# Fitting a minibinder to a cytochrome b5 domain

How can a small helical protein cover an oily patch while satisfying the polar groups around it? That is the problem at this site on a cytochrome b5 heme-binding domain-containing protein from Aspergillaceae, where aromatic rings and cysteines lie among serines and charged side chains. All structures and binding outcomes here come from computation, not experiment.

Target sequence: MPTPNNNLDPPRYDPISFEELTQSDGSHPNRPILVAIKGVVFDVSSNPAFAPGGCYHVFAGKDASHAMACSSRNPKDCTAECHDIGDAEQTILDEWFECYRRKYNIVGTVMEGDQDEREDADTEDIF

Starting 64-residue minibinder: MIKLTKKHYKLLKEAFKFADKKTEEGLNLKFFIRQYKKEKGKLEVTEKELKFLIKIANKILKEN

Predicted structure:
Amino acid sequence: MPTPNNNLDPPRYDPISFEELTQSDGSHPNRPILVAIKGVVFDVSSNPAFAPGGCYHVFAGKDASHAMACSSRNPKDCTAECHDIGDAEQTILDEWFECYRRKYNIVGTVMEGDQDEREDADTEDIF
Amino acid sequence: MIKLTKKHYKLLKEAFKFADKKTEEGLNLKFFIRQYKKEKGKLEVTEKELKFLIKIANKILKEN
Repeated sequence: MPTPNNNLDPPRYDPISFEELTQSDGSHPNRPILVAIKGVVFDVSSNPAFAPGGCYHVFAGKDASHAMACSSRNPKDCTAECHDIGDAEQTILDEWFECYRRKYNIVGTVMEGDQDEREDADTEDIF
Repeated sequence: MIKLTKKHYKLLKEAFKFADKKTEEGLNLKFFIRQYKKEKGKLEVTEKELKFLIKIANKILKEN
């Protein structure tokens, strides 16, 4: 019996390292395809758009926050940094985030933006 | 890679008039409409990507 698209696992918020995220890019058949949005890591394995050859494959294994806000598929825009986006771009990013929260399992958080012990929050406000 | 033509862009915009922007289908249309404008009409996509977009657009237009 197929699982409905809205039947999600309880979210997990364990830290996920940058290396673990980048390895989860669809190139390894034994790994899920992961994407980070607003510091939260989603399992998008069920969406063929993120698989090799798909229109969003550039986001696979990366933080897509800035790229989604700016409607860009340039690999250089796949960053967590959103200092330079305006209100319209922020609204777009929030719409993507809320859509994905309802559709995909949350499997962790981005480790390298979330550790306050190393630095004060100045740089981590981005994540 | 193929060029997303102005005819394709107009189709996406027409479908977007009826799309629910909170759905992934609506967000997909919005993404490529905005990317097309930001690239000043010089947006290239794969054939698979074009089929994906046209399928979304036609589905929405058929329903409305």

Every mutation is in the binder. Each mutant is built on, and compared with, the best design so far, called the reference.

## Helix 2 and its surroundings

According to the structural model, changing leucine 27 to methionine, phenylalanine 32 to isoleucine and threonine 46 to asparagine greatly decreases binding. In the reference, Leu27 rests against target Glu95, Trp96 and Cys99, Phe32 covers target Cys55, Tyr56 and Arg73, and loop residue Thr46 grazes target Gly53. The mutant cannot be placed reliably, and no single mutation can be blamed.

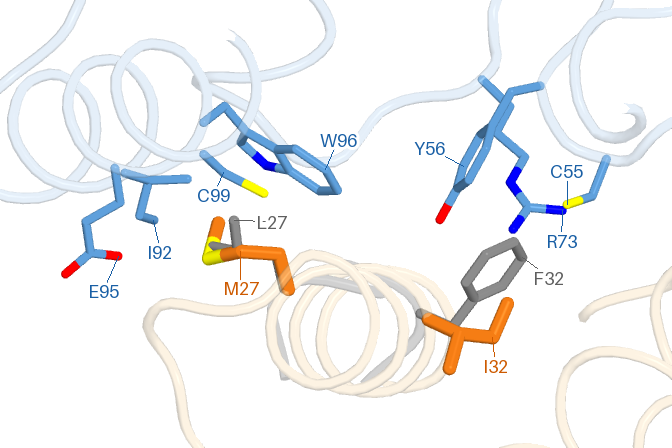
Leucine 27 to methionine and phenylalanine 32 to isoleucine, with old side chains gray, new ones orange, and target residues, including Tyr56 and Trp96, blue. These views use one predicted model apiece and draw its polar contacts as dashes; the text counts only contacts that most of the models share.

Leucine 27 to arginine brings a large loss in predicted affinity. No dependable complex emerges, plausibly because a long, charged side chain suits the nonpolar surface of target Trp96 and Cys99 poorly.

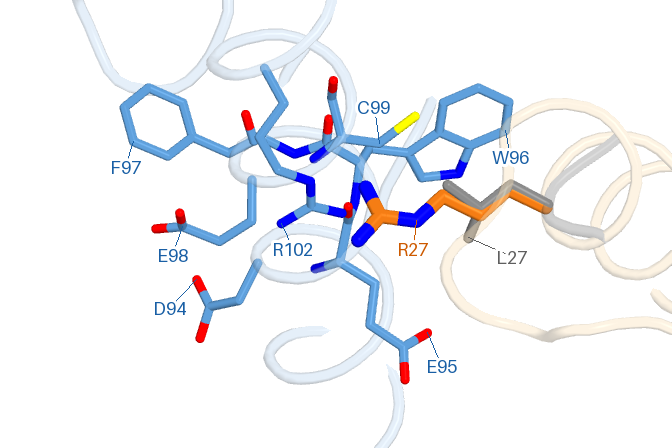
Leucine 27 to arginine, overlaid on the reference pose near target Glu95, Trp96 and Cys99.

The leucine 53 to valine mutant is predicted to bind about as well as the reference, and is not kept. Neither side chain at this helix 3 position steadily touches the target. Elsewhere, some packing is gained, as between binder Phe52 and target Ala49, while binder Phe32 loses some.

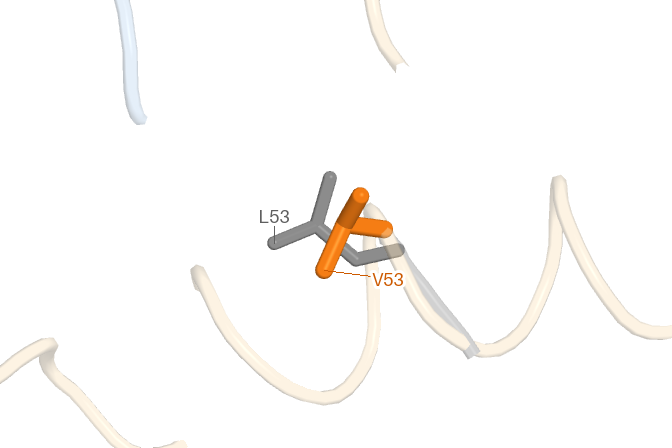
Leucine 53 to valine, with no target residue close enough to draw.

For leucine 27 to valine, glutamate 44 to asparagine and lysine 48 to leucine, the computed verdict is a loss. Val27 keeps leucine's partners and Asn44 gains a backbone hydrogen bond with target Arg73, while Leu48 gives up a glancing contact. The cost may lie elsewhere, since binder Glu24 lets go of target Tyr100, and binder Phe32 of target Arg73.

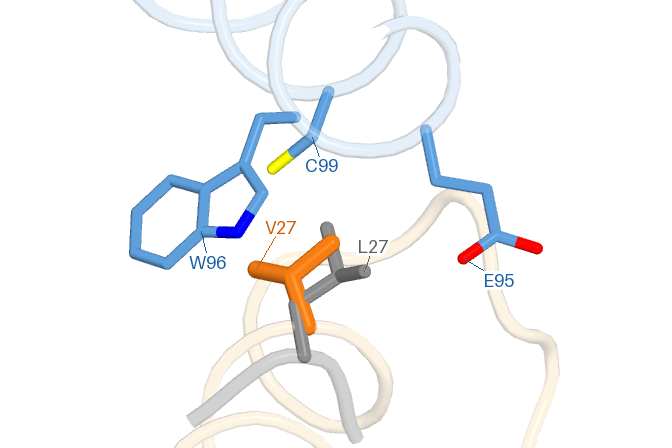
Leucine 27 to valine beside target Glu95, Trp96 and Cys99.

Lysine 30 to serine seems of little consequence for predicted binding, and the reference stands. Lysine's packing against target Ile92 and salt bridge to target Glu95 disappear, as does the bridge from binder Arg34 to target Glu89. Such ion pairs may be worth little where water competes for the charges.

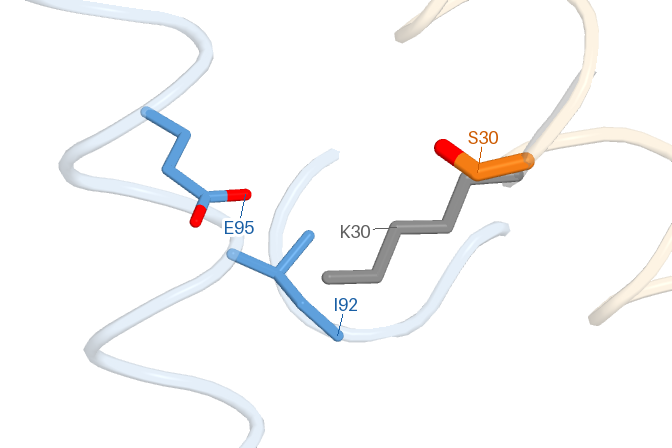
Lysine 30 to serine near target Ile92 and Glu95.

In the model, changing isoleucine 2 to lysine, glutamate 25 to aspartate and phenylalanine 32 to tryptophan increases binding, and this mutant becomes the reference. Positions 2 and 25 make no lasting target contact before or after. Trp32 retains the packing against target Cys55, Tyr56 and Arg73 and adds a hydrogen bond to that tyrosine. Tryptophan's ring NH, which phenylalanine lacks, is a likely explanation, although this mutation is not tested alone.

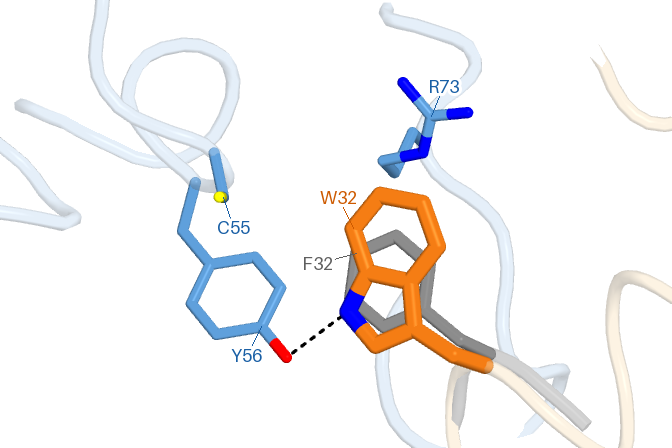
Phenylalanine 32 to tryptophan against target Cys55, Tyr56 and Arg73.

## The aromatic patch and its polar border

Combining threonine 23 to phenylalanine, phenylalanine 31 to serine and glutamate 49 to tryptophan gives a large predicted affinity loss. Phe31 nestles among target Tyr56, Phe59, Ser71, Ser72, Arg73 and Trp96, of which serine only brushes Ser71. Trp49 trades a salt bridge with target Arg73 for added contacts at target Cys55 and Tyr56, position 23 stays marginal, and the binder shifts. Emptying the aromatic pocket is probably a major cost.

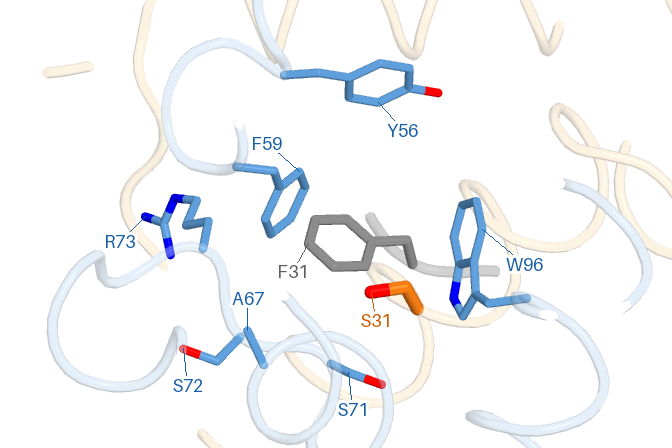
Phenylalanine 31 to serine among target Tyr56, Phe59, Ser71 and Trp96.

According to the prediction, the glutamate 24 to asparagine mutant binds far worse than the reference. Glu24, on helix 2, hydrogen-bonds to target Asn47, Tyr100 and Tyr104 and pairs with target Lys103. The mutant has no trustworthy pose, presumably because the shorter, neutral asparagine cannot sustain this network.

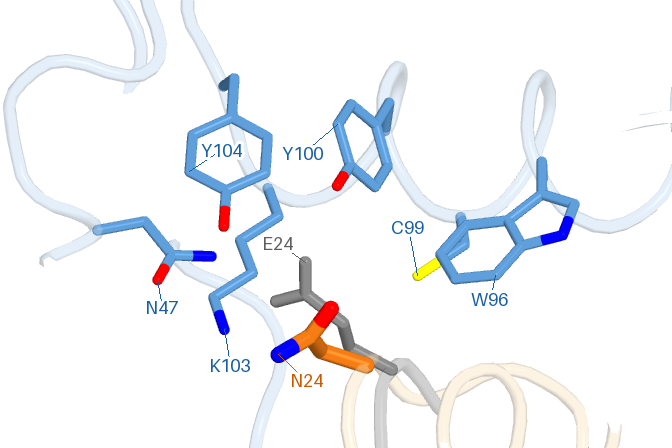
Glutamate 24 to asparagine, overlaid on the reference pose near target Asn47, Tyr100, Lys103 and Tyr104.

Next come leucine 27 to tyrosine, phenylalanine 31 to histidine and glutamate 63 to valine. The computed verdict is a large loss, with no reliable placement. Glu63 has no steady target contact, so suspicion falls on the two packing positions, where tyrosine may be too bulky and histidine too polar.

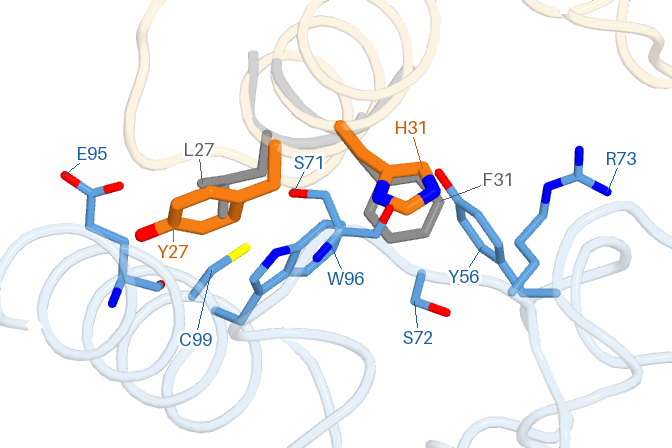
Phenylalanine 31 to histidine and leucine 27 to tyrosine, overlaid on the reference pose near target Tyr56, Trp96 and Cys99.

Together, asparagine 28 to tyrosine, glutamine 35 to aspartate and glutamate 63 to tryptophan seem unfavorable to modelled binding. Tyr28 packs more widely but forfeits asparagine's hydrogen bond to target Tyr56, while binder Phe31 and Trp32 each lose packing, perhaps through crowding. Asp35 replaces a hydrogen bond and packing at target Arg73 with a salt bridge, and Trp63 stays outside the interface.

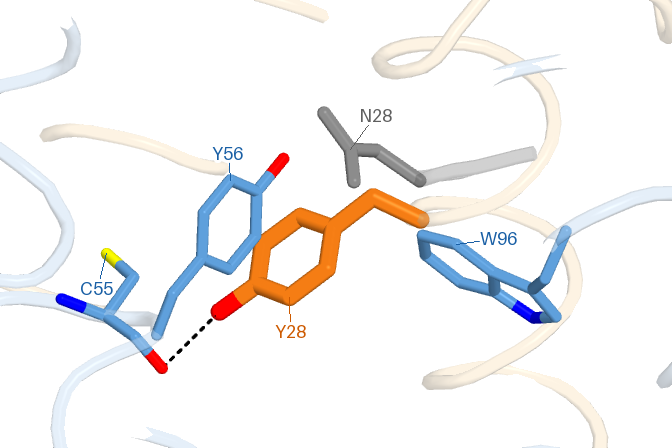
Asparagine 28 to tyrosine beside target Cys55, Tyr56 and Trp96.

## Around target Arg73 and Cys70

According to the model, leucine 43 to phenylalanine decreases binding. This loop position goes from skimming target Arg73 to packing against it, so the contacts do not explain the result.

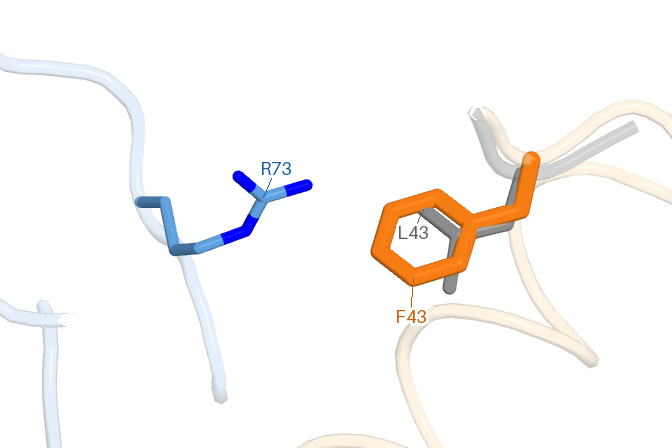
Leucine 43 to phenylalanine beside target Arg73.

Glutamine 35 to methionine yields a predicted affinity gain and is carried forward. This helix 2 position loses its hydrogen bond to target Arg73 but still packs there. Binder Arg34 regains its bridge to target Glu89, though binder Phe31 and Trp32 shed some packing. Flexible methionine may suit arginine's hydrocarbon stem while costing less than an amide to remove from water.

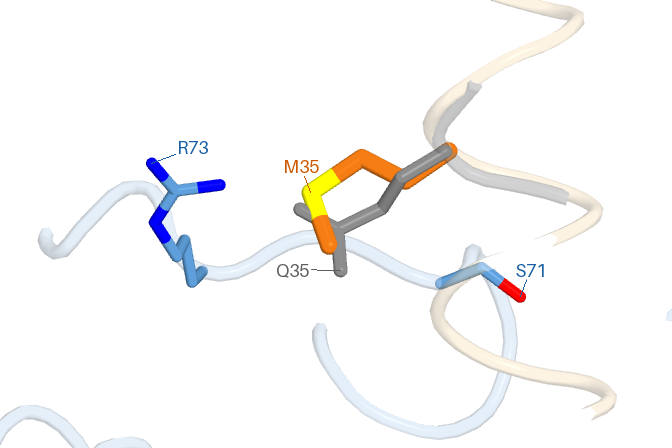
Glutamine 35 to methionine near target Ser71 and Arg73.

With asparagine 28 to serine, phenylalanine 31 to histidine and lysine 38 to glutamate, the mutant is predicted to bind far worse than the reference. Its position on the target is uncertain. Both mutants containing His31 share this fate, but here the hydrogen bonds from Asn28 to target Tyr56 and from Lys38 to the backbone of target Cys70 are also at stake.

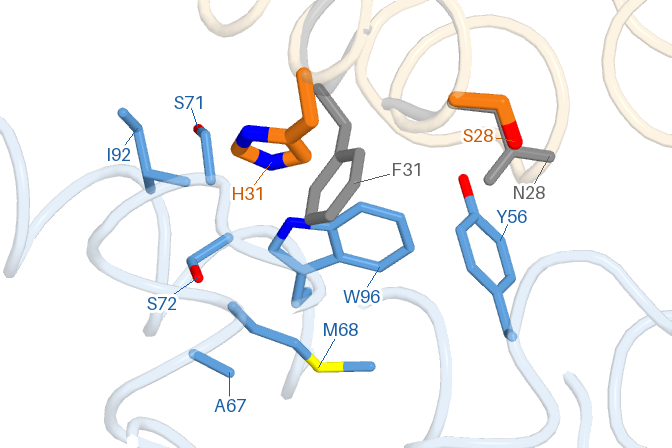
Phenylalanine 31 to histidine and asparagine 28 to serine, overlaid on the reference pose near target Tyr56, Ser71 and Trp96.

For lysine 38 to arginine, lysine 48 to asparagine and glutamate 49 to glutamine, the predicted verdict is a large loss. Arg38 bonds to the target backbone at Ser71 as well as Cys70, and Asn48 finds no steady partner. Gln49, on helix 3, reduces the salt bridge with target Arg73 to a hydrogen bond, a plausible but unisolated cause.

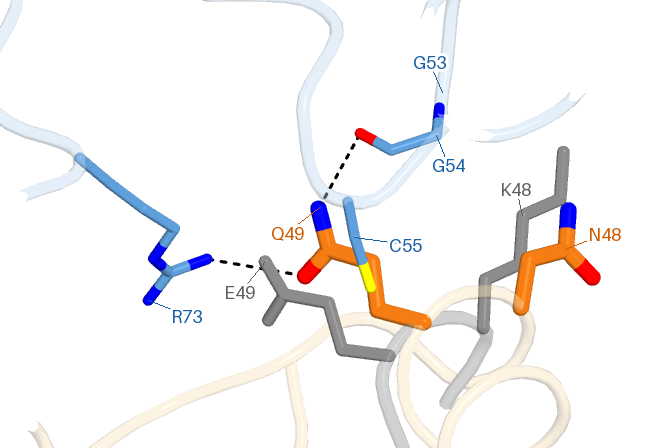
Glutamate 49 to glutamine and lysine 48 to asparagine near target Gly53, Cys55 and Arg73.

Valine 45 to glycine appears strongly unfavorable to predicted binding. Valine only grazes target Arg73, yet without it binder Trp32 and Phe52 lose their packing against target Tyr56, and binder Glu24 against target Tyr100. Glycine may loosen a loop that helps position the helices.

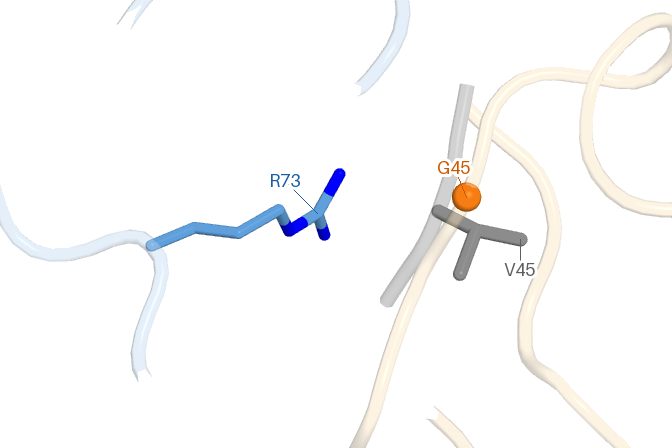
Valine 45 to glycine near target Arg73.

In the structural model, changing methionine 1 to glutamate, lysine 38 to tyrosine and valine 45 to leucine sharply decreases binding. Positions 1 and 45 lose their faint contact with target Arg73, and Tyr38 lacks lysine's hydrogen bond to target Cys70. That missing bond or a disturbed loop could be responsible.

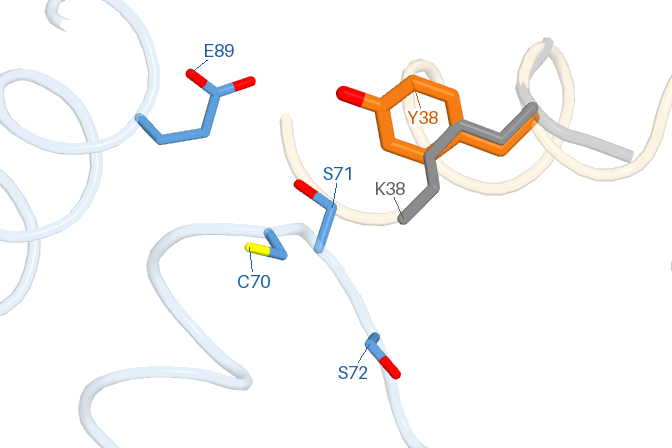
Lysine 38 to tyrosine near target Cys70, Ser71 and Glu89.

## Helix 3 and the edges of the interface

Combining glutamate 44 to leucine, lysine 48 to asparagine and leucine 53 to valine gives a predicted affinity gain, and all three enter the reference. Position 44 keeps the backbone hydrogen bond it now makes with target Arg73. Asn48 bonds to the backbone of target Gly53, which lysine only brushes, while binder Trp32 gains packing against target Cys55 and binder Phe52 against target Ala49. Val53 alone is neutral earlier, and Asn48 makes no such bond in its previous mutant, so the benefit may depend on context.

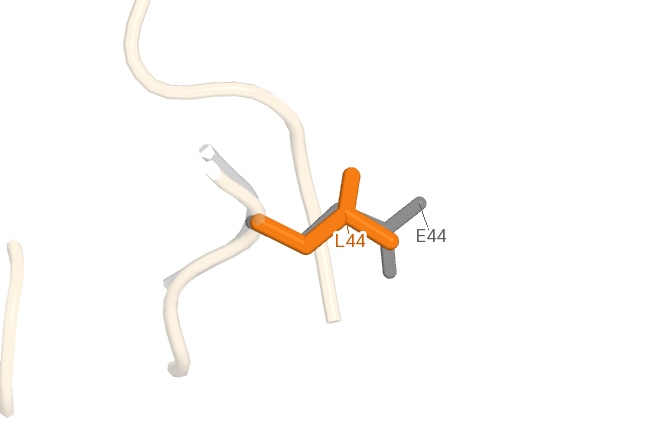
Glutamate 44 to leucine, with no target residue close enough to draw.

The mutant carrying asparagine 28 to methionine, valine 45 to isoleucine and phenylalanine 52 to alanine is predicted to bind far worse than the reference. Phe52 spans target Ala49, Cys55 and Tyr56, whereas alanine reaches only the cysteine. Met28 touches target Tyr56 without hydrogen-bonding, and Ile45 remains peripheral. The lost ring and lost bond may both contribute.

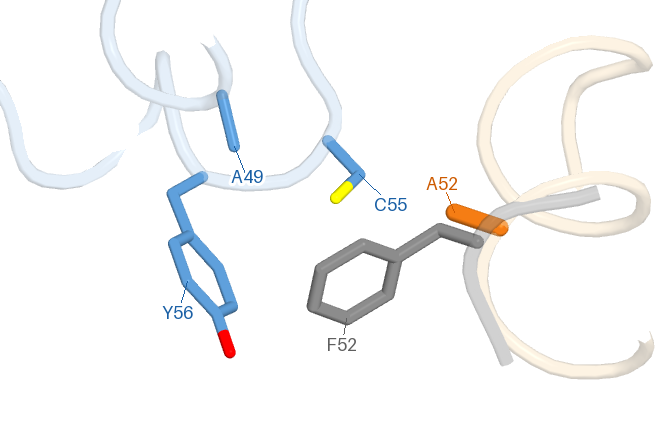
Phenylalanine 52 to alanine beside target Ala49, Cys55 and Tyr56.

For lysine 22 to methionine, glutamate 24 to asparagine and leucine 44 to histidine, the computed verdict is a large loss. Both loop positions keep their backbone hydrogen bonds, and Met22 adds packing against target Glu95. Asn24 loses target Asn47, Tyr100 and Tyr104, and the salt bridge to target Lys103 becomes a hydrogen bond. Given its effect alone, Asn24 is the likely cause.

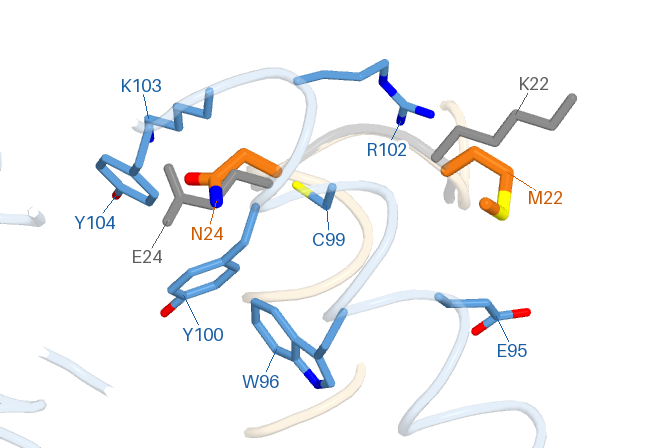
Glutamate 24 to asparagine and lysine 22 to methionine near target Glu95, Tyr100, Lys103 and Tyr104.

## The whole interface

The best design, predicted to bind far better than the start, carries Lys2, Asp25, Trp32, Met35, Leu44, Asn48 and Val53.

Final sequence: MKKLTKKHYKLLKEAFKFADKKTEDGLNLKFWIRMYKKEKGKLLVTENELKFVIKIANKILKEN

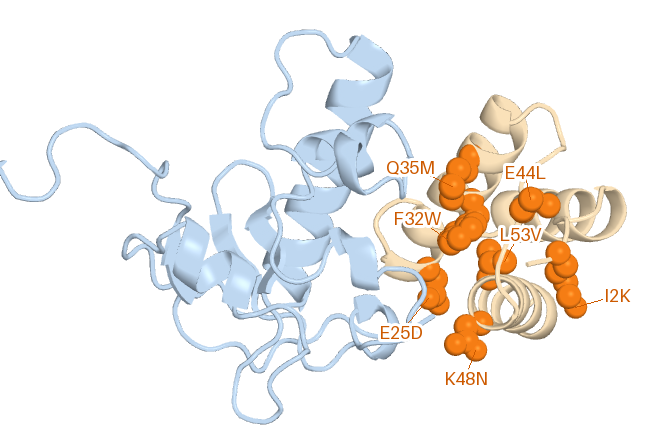
The final complex, with the target pale blue, the binder pale orange and side chains that differ from the start as orange spheres.

The predictions favor a binder whose helix 2 offers a long acidic side chain at 24 for the target's tyrosines and Lys103, leucine at 27 against target Trp96, and phenylalanine at 31 in the aromatic pocket. Target Tyr56 appears to prefer partners that both pack and hydrogen-bond, such as binder Asn28 and Trp32, with Phe52 adding cover from helix 3. Around target Arg73, the predictions favor methionine at binder position 35 and a negative charge at 49, while binder Lys38 and Asn48 reach the target backbone.

They disfavor arginine at binder position 27, a short neutral side chain at 24, phenylalanine at 43 and glycine at 45. Small or polar residues at 31 also look best avoided, although that evidence comes only from combined mutations.